Mutating a minibinder against the putative N-acetyltransferase YjaB

The target is the putative N-acetyltransferase YjaB from Actinomycetes.

Target sequence: MTSSPRHDADLAGRPETPRVRRATAADGEAVTAVFLASRAAALPYLPRLHSDEQTRAWIEAVVLPGSTVWVAELGDPAEVVGFAALDGTVLDHLYLRPDVRRRGIGTALLETVREASPGRLSLHVFQRNTGARAFYERHGFLAGEFDDGSRNEENEPDVTYHWTAG

Starting binder sequence: SKEEIFRKLEKLIEKYPEYSYYLYYLLRRFSSNLPLPRKKFEAFINYFRDRNKEIYEVLKEIREMI

The two are predicted to dock like this:
Amino acid sequence: MTSSPRHDADLAGRPETPRVRRATAADGEAVTAVFLASRAAALPYLPRLHSDEQTRAWIEAVVLPGSTVWVAELGDPAEVVGFAALDGTVLDHLYLRPDVRRRGIGTALLETVREASPGRLSLHVFQRNTGARAFYERHGFLAGEFDDGSRNEENEPDVTYHWTAG
Amino acid sequence: SKEEIFRKLEKLIEKYPEYSYYLYYLLRRFSSNLPLPRKKFEAFINYFRDRNKEIYEVLKEIREMI
């Protein structure tokens, strides 16, 4: 009955190449789950402002139809583990399920976004989100405008990052 | 003016906190030096047409200011 350790390691511990594809309206629940899980893990100091239902409504009504959205999938059956949302030159969202970080999935999503962009990207990151800031800086983004956060919903200081193709 | 747009959005946020996801997205975006989210802004106007007449009318006013 018990499989060998090699079988468990092959299934559980093996890095997999993510499949990146365009999102469809059918991805609303999966994208919402990634959004909520990622923010809870990365930004525990933020207030809880919205119900899960409110968040899903916003994802389905605004994010998916108002942006070019990609999802990253892993596994068989395929499971959505990350997404990115691009609005022209503005990367509104890039989120990963916490348990798949440091496996190159964020990089795969970002490279897909860069290829689709007009050679320029900008985004906002909370100043205290040091993990995201390090990620973008490592990928050639430069910090620009710092903001006190008075006009974002969380009232949390943010910073704008910029990238230009080379 | 940008200050007038901010005041309009801030008043709506105070009155309709259930829509703060939508209204703060716009407020942050208009308060930045980033490109205006014109396509997404039209989607917001259409979203509120049948959900909140006051927000709908104010967003249409903002559309004429930009």
């Amino acid at each position: 009955m018990t499989s060998s350790p090699r079988h468990d390691a092959d299934l559980a511990g093996r890095p997999e190449t993510p499949r990146v594809r365009r999102a469809t309206a059918a991805d609303g629940e999966a994208v919402t789950a990634v959004f909520l899980a990622s923010r809870a893990a990365a930004l525990p100091y933020l207030p809880r402002l919205h119900s899960d239902e409110q968040t899903r409504a916003w994802i389905e009504a605004v994010v998916l139809p108002g942006s070019t959205v990609w999802v990253a999938e892993l596994g068989d059956p395929a499971e959505v583990v990350g997404f990115a949302a691009l609005d022209g030159t503005v990367l509104d969202h890039l989120y990963l399920r916490p348990d798949v970080r440091r496996r190159g999935i964020g990089t795969a999503l970002l490279e897909t976004v860069r290829e689709a962009s007009p050679g320029r990207l900008s985004l906002h990151v909370f100043q205290r989100n040091t993990g995201a800031r390090a990620f973008y800086e490592r990928h050639g983004f430069l910090a620009g405008e710092f903001d006190d956060g008075s006009r974002n919903e969380e009232n949390e200081p943010d910073v704008t990052y910029h990238w230009t193709a080379g | 003016s940008k200050e007038e747009i901010f005041r309009k959005l801030e008043k709506l946020i105070e009155k309709y906190p259930e829509y703060s996801y939508y209204l703060y997205y716009l407020l942050r975006r208009f308060s930045s030096n980033l490109p205006l989210p014109r396509k997404k802004f039209e989607a917001f106007i259409n979203y509120f047409r049948d959900r909140n007449k006051e927000i709908y009318e104010v967003l249409k006013e903002i559309r004429e200011m930009i």

All structures and binding outcomes here are computed predictions, with no measurements behind them.

1. In the computational model, do the binder mutations R28A and K40R tighten or loosen the complex with the target? They loosen it, so the starting design remains the reference, the best design so far. In helix 2, Ala28 gives up arginine's salt bridge to target Asp158 and hydrogen bond to target His124. In helix 3, Arg40 still pairs with target Asp92 but lacks lysine's salt bridge to target Asp87. Either mutation could be responsible.

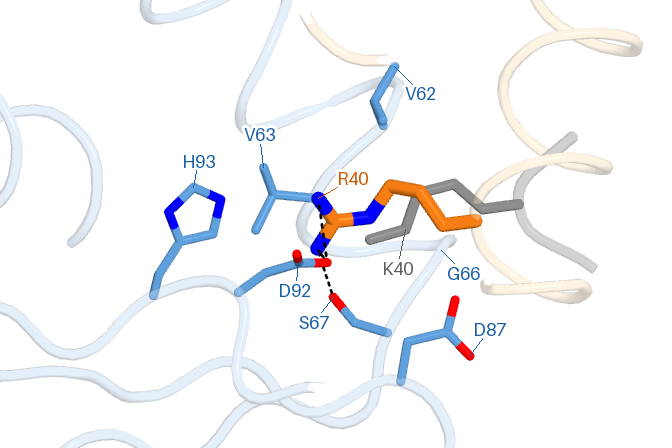
K40R, with the old side chain in gray, the new one in orange and target residues including Ser67, Asp87 and Asp92 in blue. These views use one predicted model apiece and draw its polar contacts as dashes; some don't hold up in repeat predictions, and the text doesn't count them.

2. Might the P37T design be expected to bind the target more poorly? No; it should bind better. Pro37, in a binder loop, only grazes target Asp87, whereas Thr37 rests against it and forms hydrogen bonds through both backbone and side chain. Proline has neither a backbone NH nor a hydroxyl to offer a carboxylate, which probably explains the gain. P37T is carried forward in the new reference.

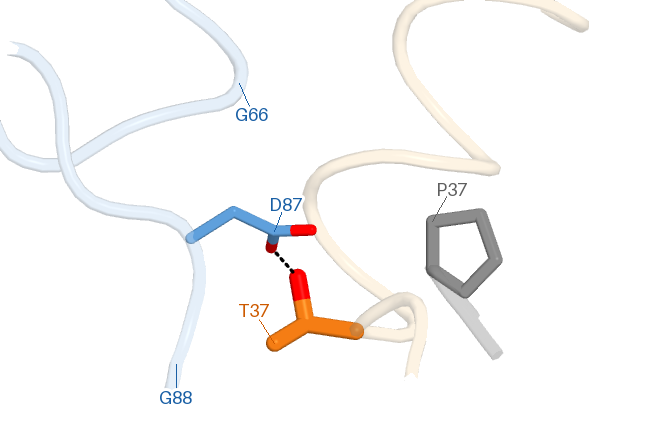
P37T beside target Gly66, Asp87 and Gly88.

3. Would the binder be predicted to bind better or worse after L34N? Neither; it should be similar. Leu34, in the binder's loop, lies against target Val90, Ser122, His124 and Thr160. Asn34 keeps the Val90 contact and hydrogen-bonds to target Thr89, Arg120 and Ser122. Polar bonds seem to make up for the lost packing on this mixed surface, and the reference keeps leucine.

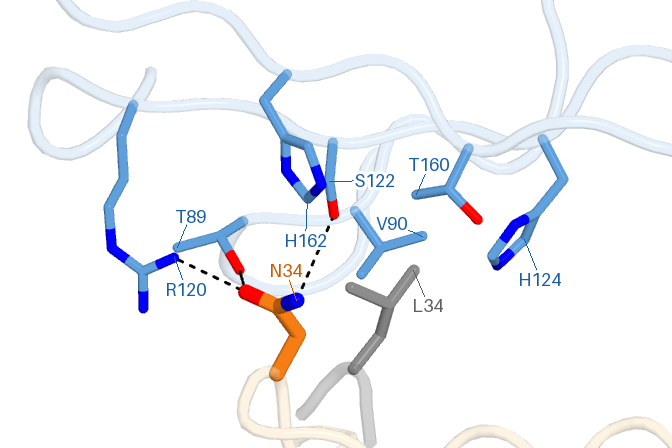
L34N among target residues including Thr89, Val90, Arg120 and Ser122.

4. Do S20G and A43T together tighten or loosen the modelled complex? They tighten it, and both join the reference. Gly20 gives up serine's hydrogen bond to target Glu153. In helix 3, Thr43 reaches target Pro65, where alanine made little contact with the target, and binder Tyr21 also gains contact with target Phe35. The added packing may outweigh the lost bond, though neither mutation can be credited alone.

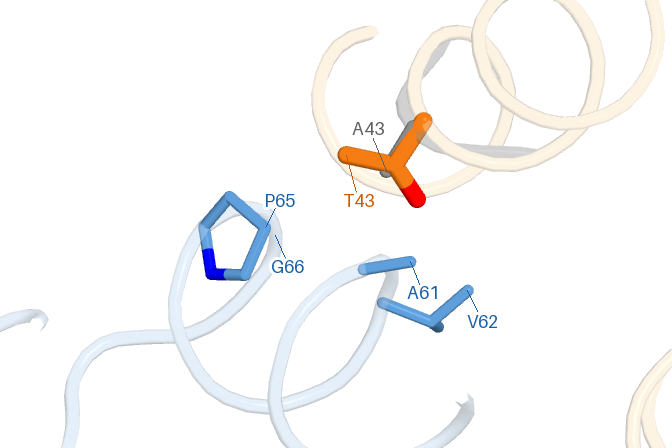
A43T near target Ala61, Val62, Pro65 and Gly66.

5. Is poorer binding expected with F6L? No; binding should be similar, and the reference stands. Phe6 in the binder's helix 1 lies against target Arg151, which the smaller leucine hardly reaches. An aromatic ring can interact favorably with arginine, but this one appears dispensable, perhaps because binder Glu10, Tyr24 and Leu27 also engage that residue.

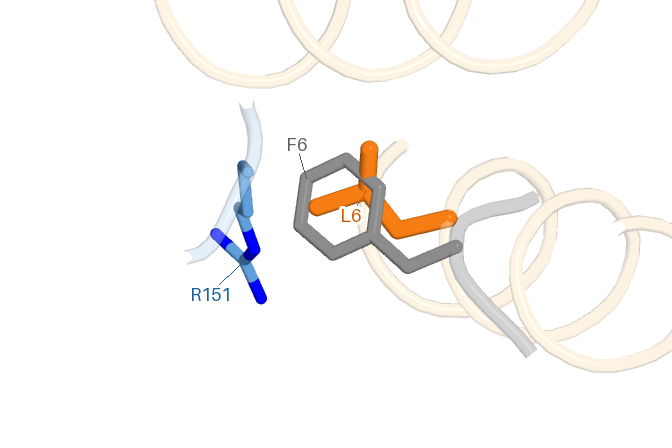
F6L next to target Arg151.

6. Would predicted binding be better or worse after Y22W and R29F? Much worse, and neither is kept. Trp22 still meets target Trp58 and Val62 but loses tyrosine's hydrogen bond to the Trp58 backbone. Phe29 retains contact with target Val90 but cannot replace arginine's salt bridges to target Asp87 and Asp92. Taking a positive charge from this acidic patch is a likely cost, although the share due to each mutation is unknown.

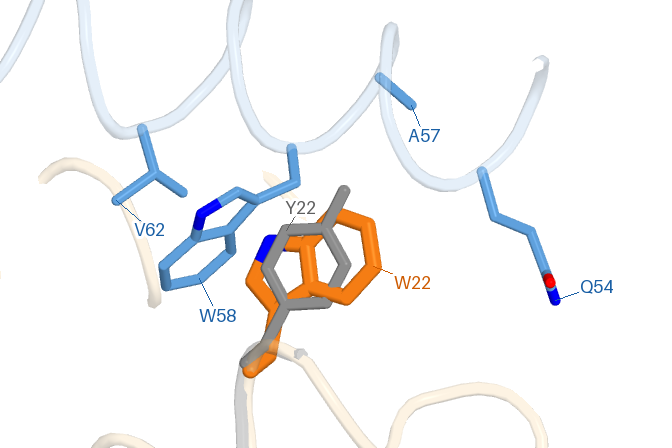
Y22W with target Gln54, Ala57, Trp58 and Val62.

7. In the model, does E18K tighten or loosen the complex? Neither; the modelled binding is essentially unchanged. Binder residue 18 sits in a loop and only brushes target His50 and Gln54, whether it is glutamate or lysine. With no close partner, its charge seems to matter little. The reference keeps Glu18.

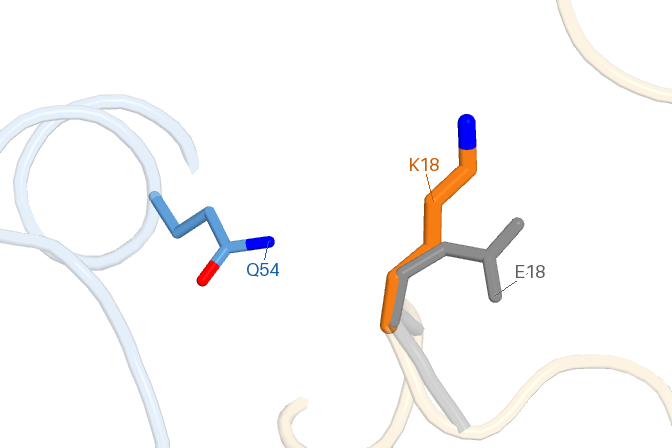
E18K near target Gln54.

8. Might the design with Y21F and K40E be expected to bind more poorly? Yes, far poorer binding is expected, and both mutations are dropped. Phe21 keeps much of tyrosine's packing but lacks the hydroxyl that bonds to target Thr55. Glu40 loses lysine's hydrogen bond to target Ser67 and salt bridge to target Asp92, and places a negative charge near target Asp87 and Asp92. Repulsion is a plausible cause, but the missing hydroxyl may contribute too.

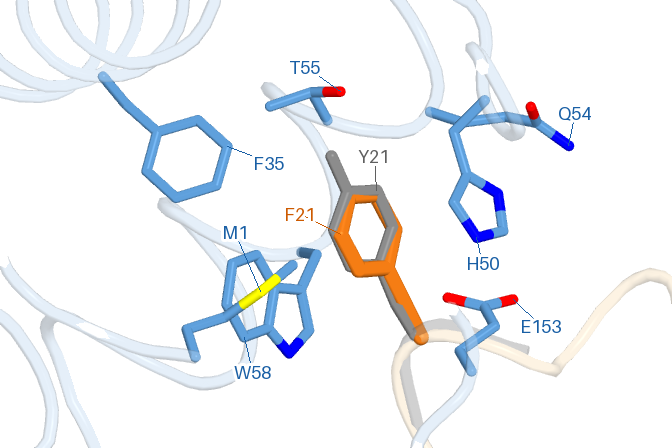
Y21F among target residues including Phe35, His50, Thr55 and Trp58.

9. Should the binder bind better or worse after E18R? Neither; predicted binding is similar, so the reference is unchanged. Like the glutamate it replaces, Arg18 stays at the fringe of target His50 and Gln54. Arginine thus agrees with lysine in suggesting that a positive charge has little to gain at this loop position.

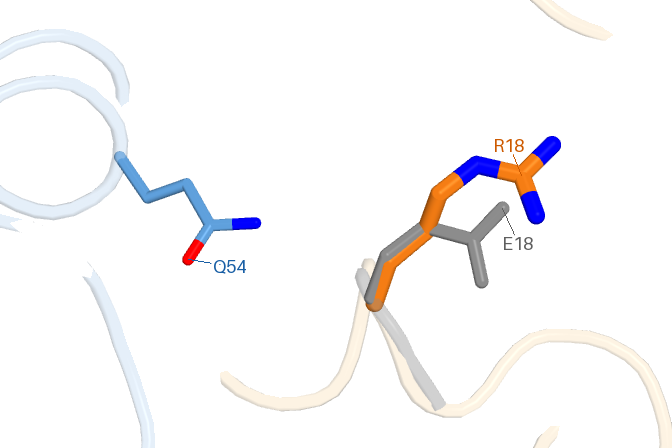
E18R near target Gln54.

10. Does Y25S tighten or loosen the computed complex? Neither; it holds about as well as before. Tyr25 in the binder's helix 2 lies against target Trp58 and hydrogen-bonds to target Asp92, while serine keeps only a faint contact with Trp58. Binder Thr43 gains contacts with target Val62 and Gly66, which might compensate. Tyr25 stays in the reference, but a well-connected residue evidently need not be essential.

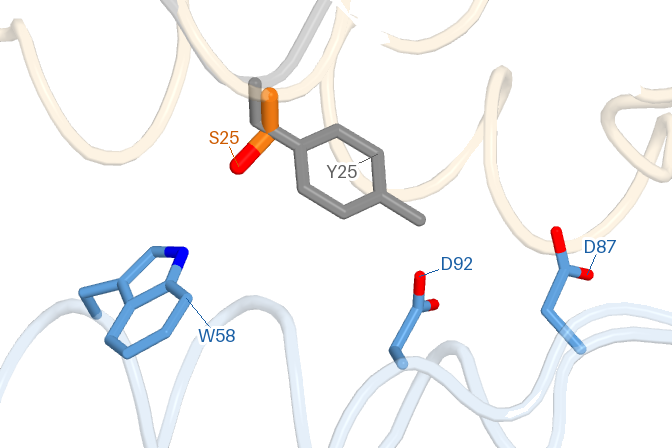
Y25S with target Trp58, Asp87 and Asp92.

11. Are Y21S and K40S expected to weaken binding? Yes, poorer binding is predicted, and neither is retained. Tyr21 spreads across target Phe35, His50, Gln54, Thr55 and Trp58; Ser21 keeps just His50 from that patch and adds a backbone hydrogen bond to target Glu153. Ser40 loses lysine's bonds to target Ser67 and Asp92. Both serines look too short to do the earlier jobs, though their effects cannot be separated here.

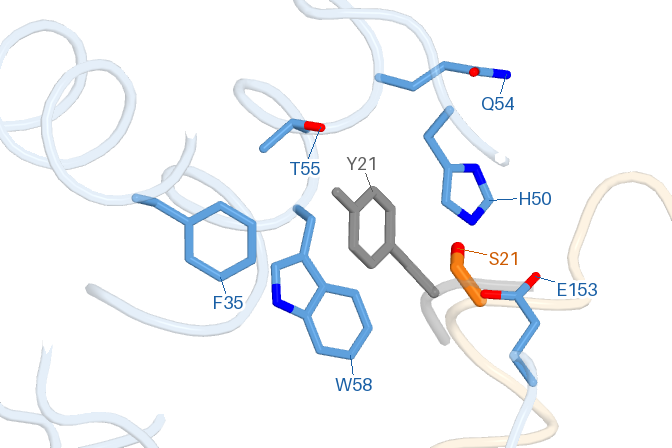
Y21S amid target Phe35, His50, Gln54, Thr55, Trp58 and Glu153.

12. Would the binder be predicted to bind better or worse after R29W? Worse, so Arg29 stays. Tryptophan lies against target Asp87 and Val90, but arginine's salt bridges to target Asp87 and Asp92 are gone. This single mutation suggests that aromatic packing is a poor substitute for charge pairing here, and that R29F may have contributed to the decline in design 6.

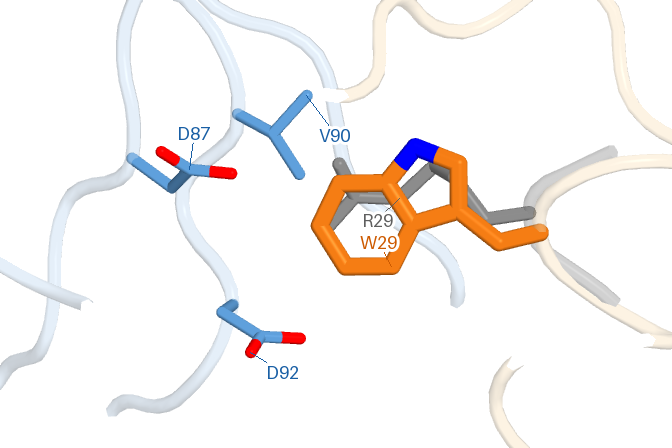
R29W facing target Asp87, Val90 and Asp92.

13. In the computational model, does Y24F tighten or loosen the complex? Neither; binding is about the same. In helix 2, either ring rests on the target loop formed by Arg151, Asn152 and Glu153. The contacts survive removal of the hydroxyl, so the ring appears to provide what this site uses. The reference retains Tyr24.

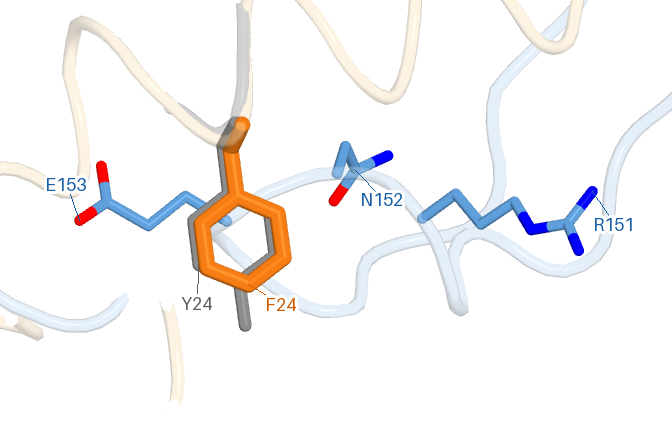
Y24F against target Arg151, Asn152 and Glu153.

14. Might the design with G20K and Y25H be expected to bind more poorly? Yes, it should, and the reference stands. Lys20, like glycine, scarcely meets the target. His25 keeps contact with target Trp58 but loses the hydrogen bond to target Asp92. Since Y25S loses that bond without a clear penalty, its loss alone does not explain the result. Either replacing the glycine or introducing histidine could be unfavorable.

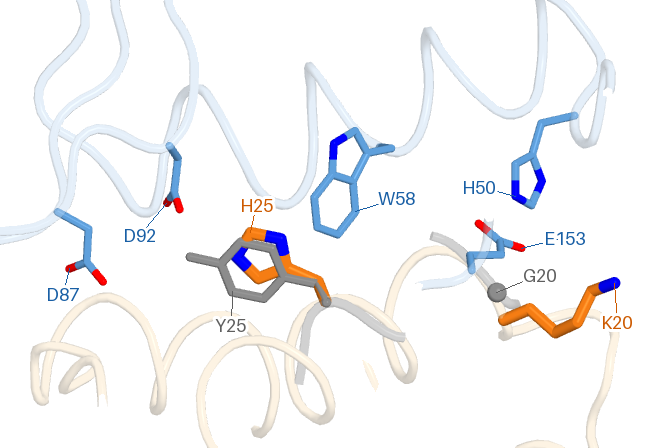
Y25H and G20K with target His50, Trp58, Asp87, Asp92 and Glu153.

15. Would modelled binding be better or worse after K40G? Worse, and Lys40 is retained. The lysine runs along target Val62, Gly66 and Asp87, hydrogen-bonds to target Ser67 and forms a salt bridge with target Asp92. Glycine gives up nearly all of this and may also destabilize helix 3. With no second mutation involved, this design shows that position 40 itself matters in the model.

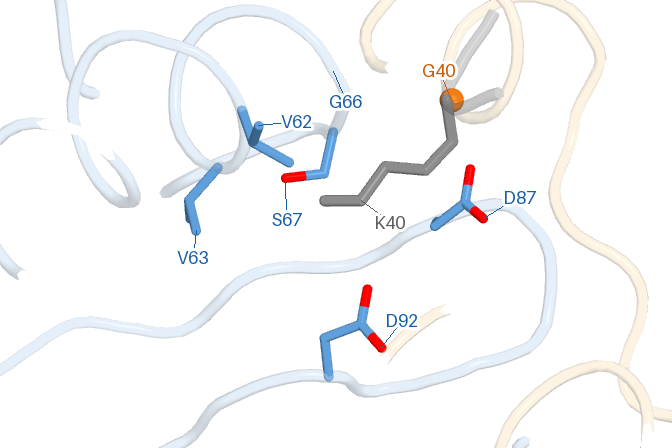
K40G near target residues including Val62, Ser67, Asp87 and Asp92.

16. Does K39L tighten or loosen the modelled complex? Neither, and the reference keeps Lys39. Lysine and leucine both lean on target Gly66 from the binder's helix 3. Unlike its neighbor Lys40, Lys39 makes no salt bridge to the target, so a hydrocarbon side chain seems to serve equally well.

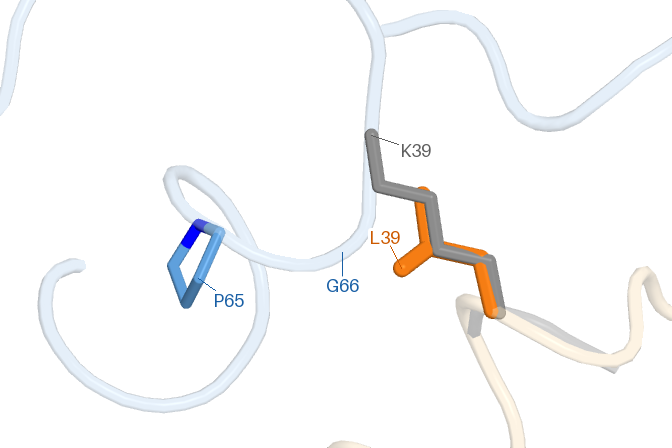
K39L beside target Pro65 and Gly66.

17. Is the F44I design expected to bind more poorly? No; it should bind better, and it becomes the reference. Phe44 in helix 3 touches target Trp58 and Val62, while Ile44 touches only Val62. Neighboring binder Thr43 shifts its contacts from target Pro65 to Val62 and Gly66. The smaller hydrophobic side chain may let the helix settle more comfortably, although its own contacts do not account for the gain.

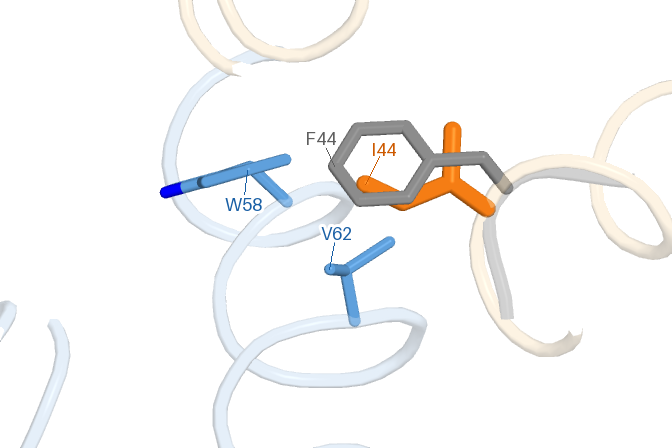
F44I with target Trp58 and Val62.

18. Would the binder be expected to bind better or worse after I44W? Worse, so Ile44 stays. Trp44 still meets target Val62, but other packing is lost: binder Tyr21 with target Gln54, binder Tyr25 with target Trp58, and binder Lys40 with target Val62. The large ring may prop the surfaces apart, which would fit isoleucine also outperforming phenylalanine.

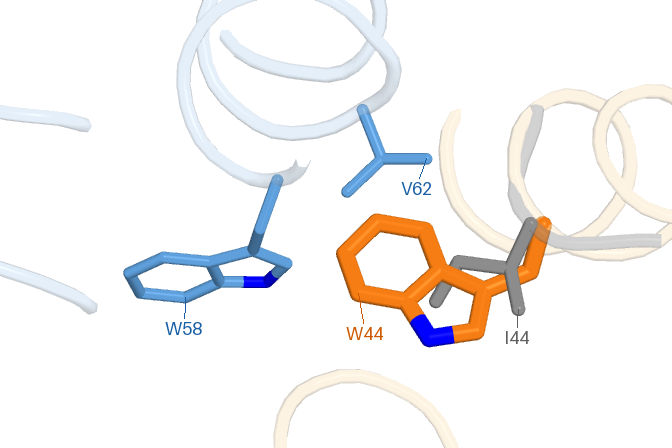
I44W with target Trp58 and Val62.

19. In the model, do R28K and L36F tighten or loosen the complex? Neither; binding is similar, and neither mutation is adopted. Lys28 preserves arginine's contact with target His124 and salt bridge to target Asp158, and also pairs with target Asp147. Binder loop residue 36 only skims target Asp87 as either leucine or phenylalanine. Conserving the charge at one site and changing a peripheral residue at the other plausibly costs little.

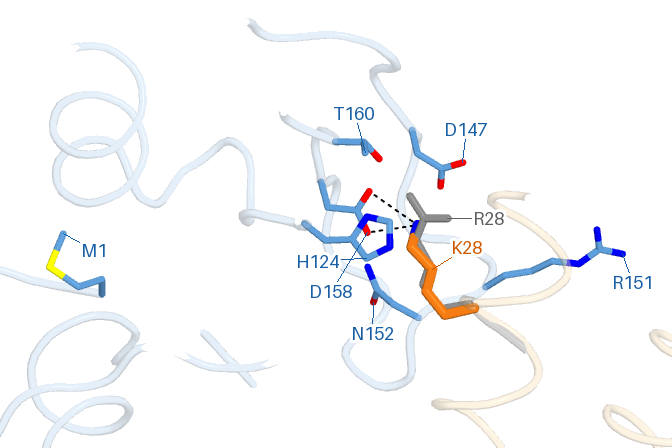
R28K among target residues including His124, Asp147 and Asp158.

The best design overall is design 17, which carries S20G, P37T, A43T and F44I. It is predicted to bind far better than the starting binder, and its interface is modelled with confidence.

Final binder sequence: SKEEIFRKLEKLIEKYPEYGYYLYYLLRRFSSNLPLTRKKFETIINYFRDRNKEIYEVLKEIREMI

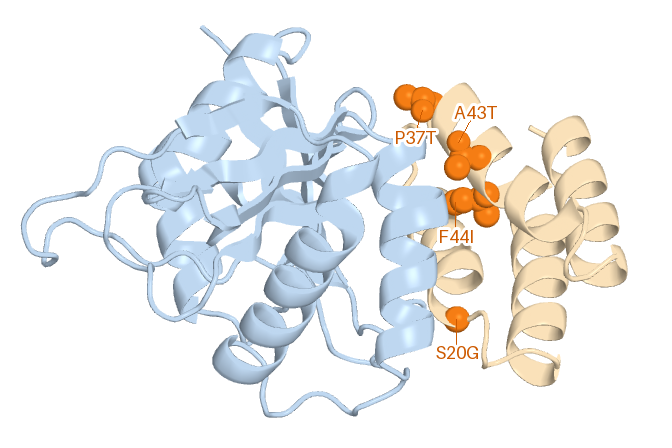
The whole final complex, with the target in pale blue, the binder in pale orange and side chains that differ from the start as orange spheres.

The predictions favor a binder that meets target Asp87 and Asp92 with positive charges and hydrogen-bond donors: arginine at binder position 29, lysine at 40 and threonine at 37. A positive residue at 28, arginine or lysine, appears to suit target Asp147 and Asp158, though that position is never changed alone.

Against the target's helical surface, the favored design uses binder Tyr21 and Tyr22, which combine ring packing with hydrogen bonds, and a compact hydrophobic Ile44 on target Val62. The evidence for these tyrosines comes only from paired mutations, and binder Gly20 and Thr43 are likewise favored as a pair. Binder positions 6, 18, 24, 34, 36 and 39 tolerate the replacements tried, and position 25 tolerates serine.

The predictions argue against aromatic residues in place of binder Arg29, short or acidic residues in place of Lys40, proline at 37 and bulky rings at 44.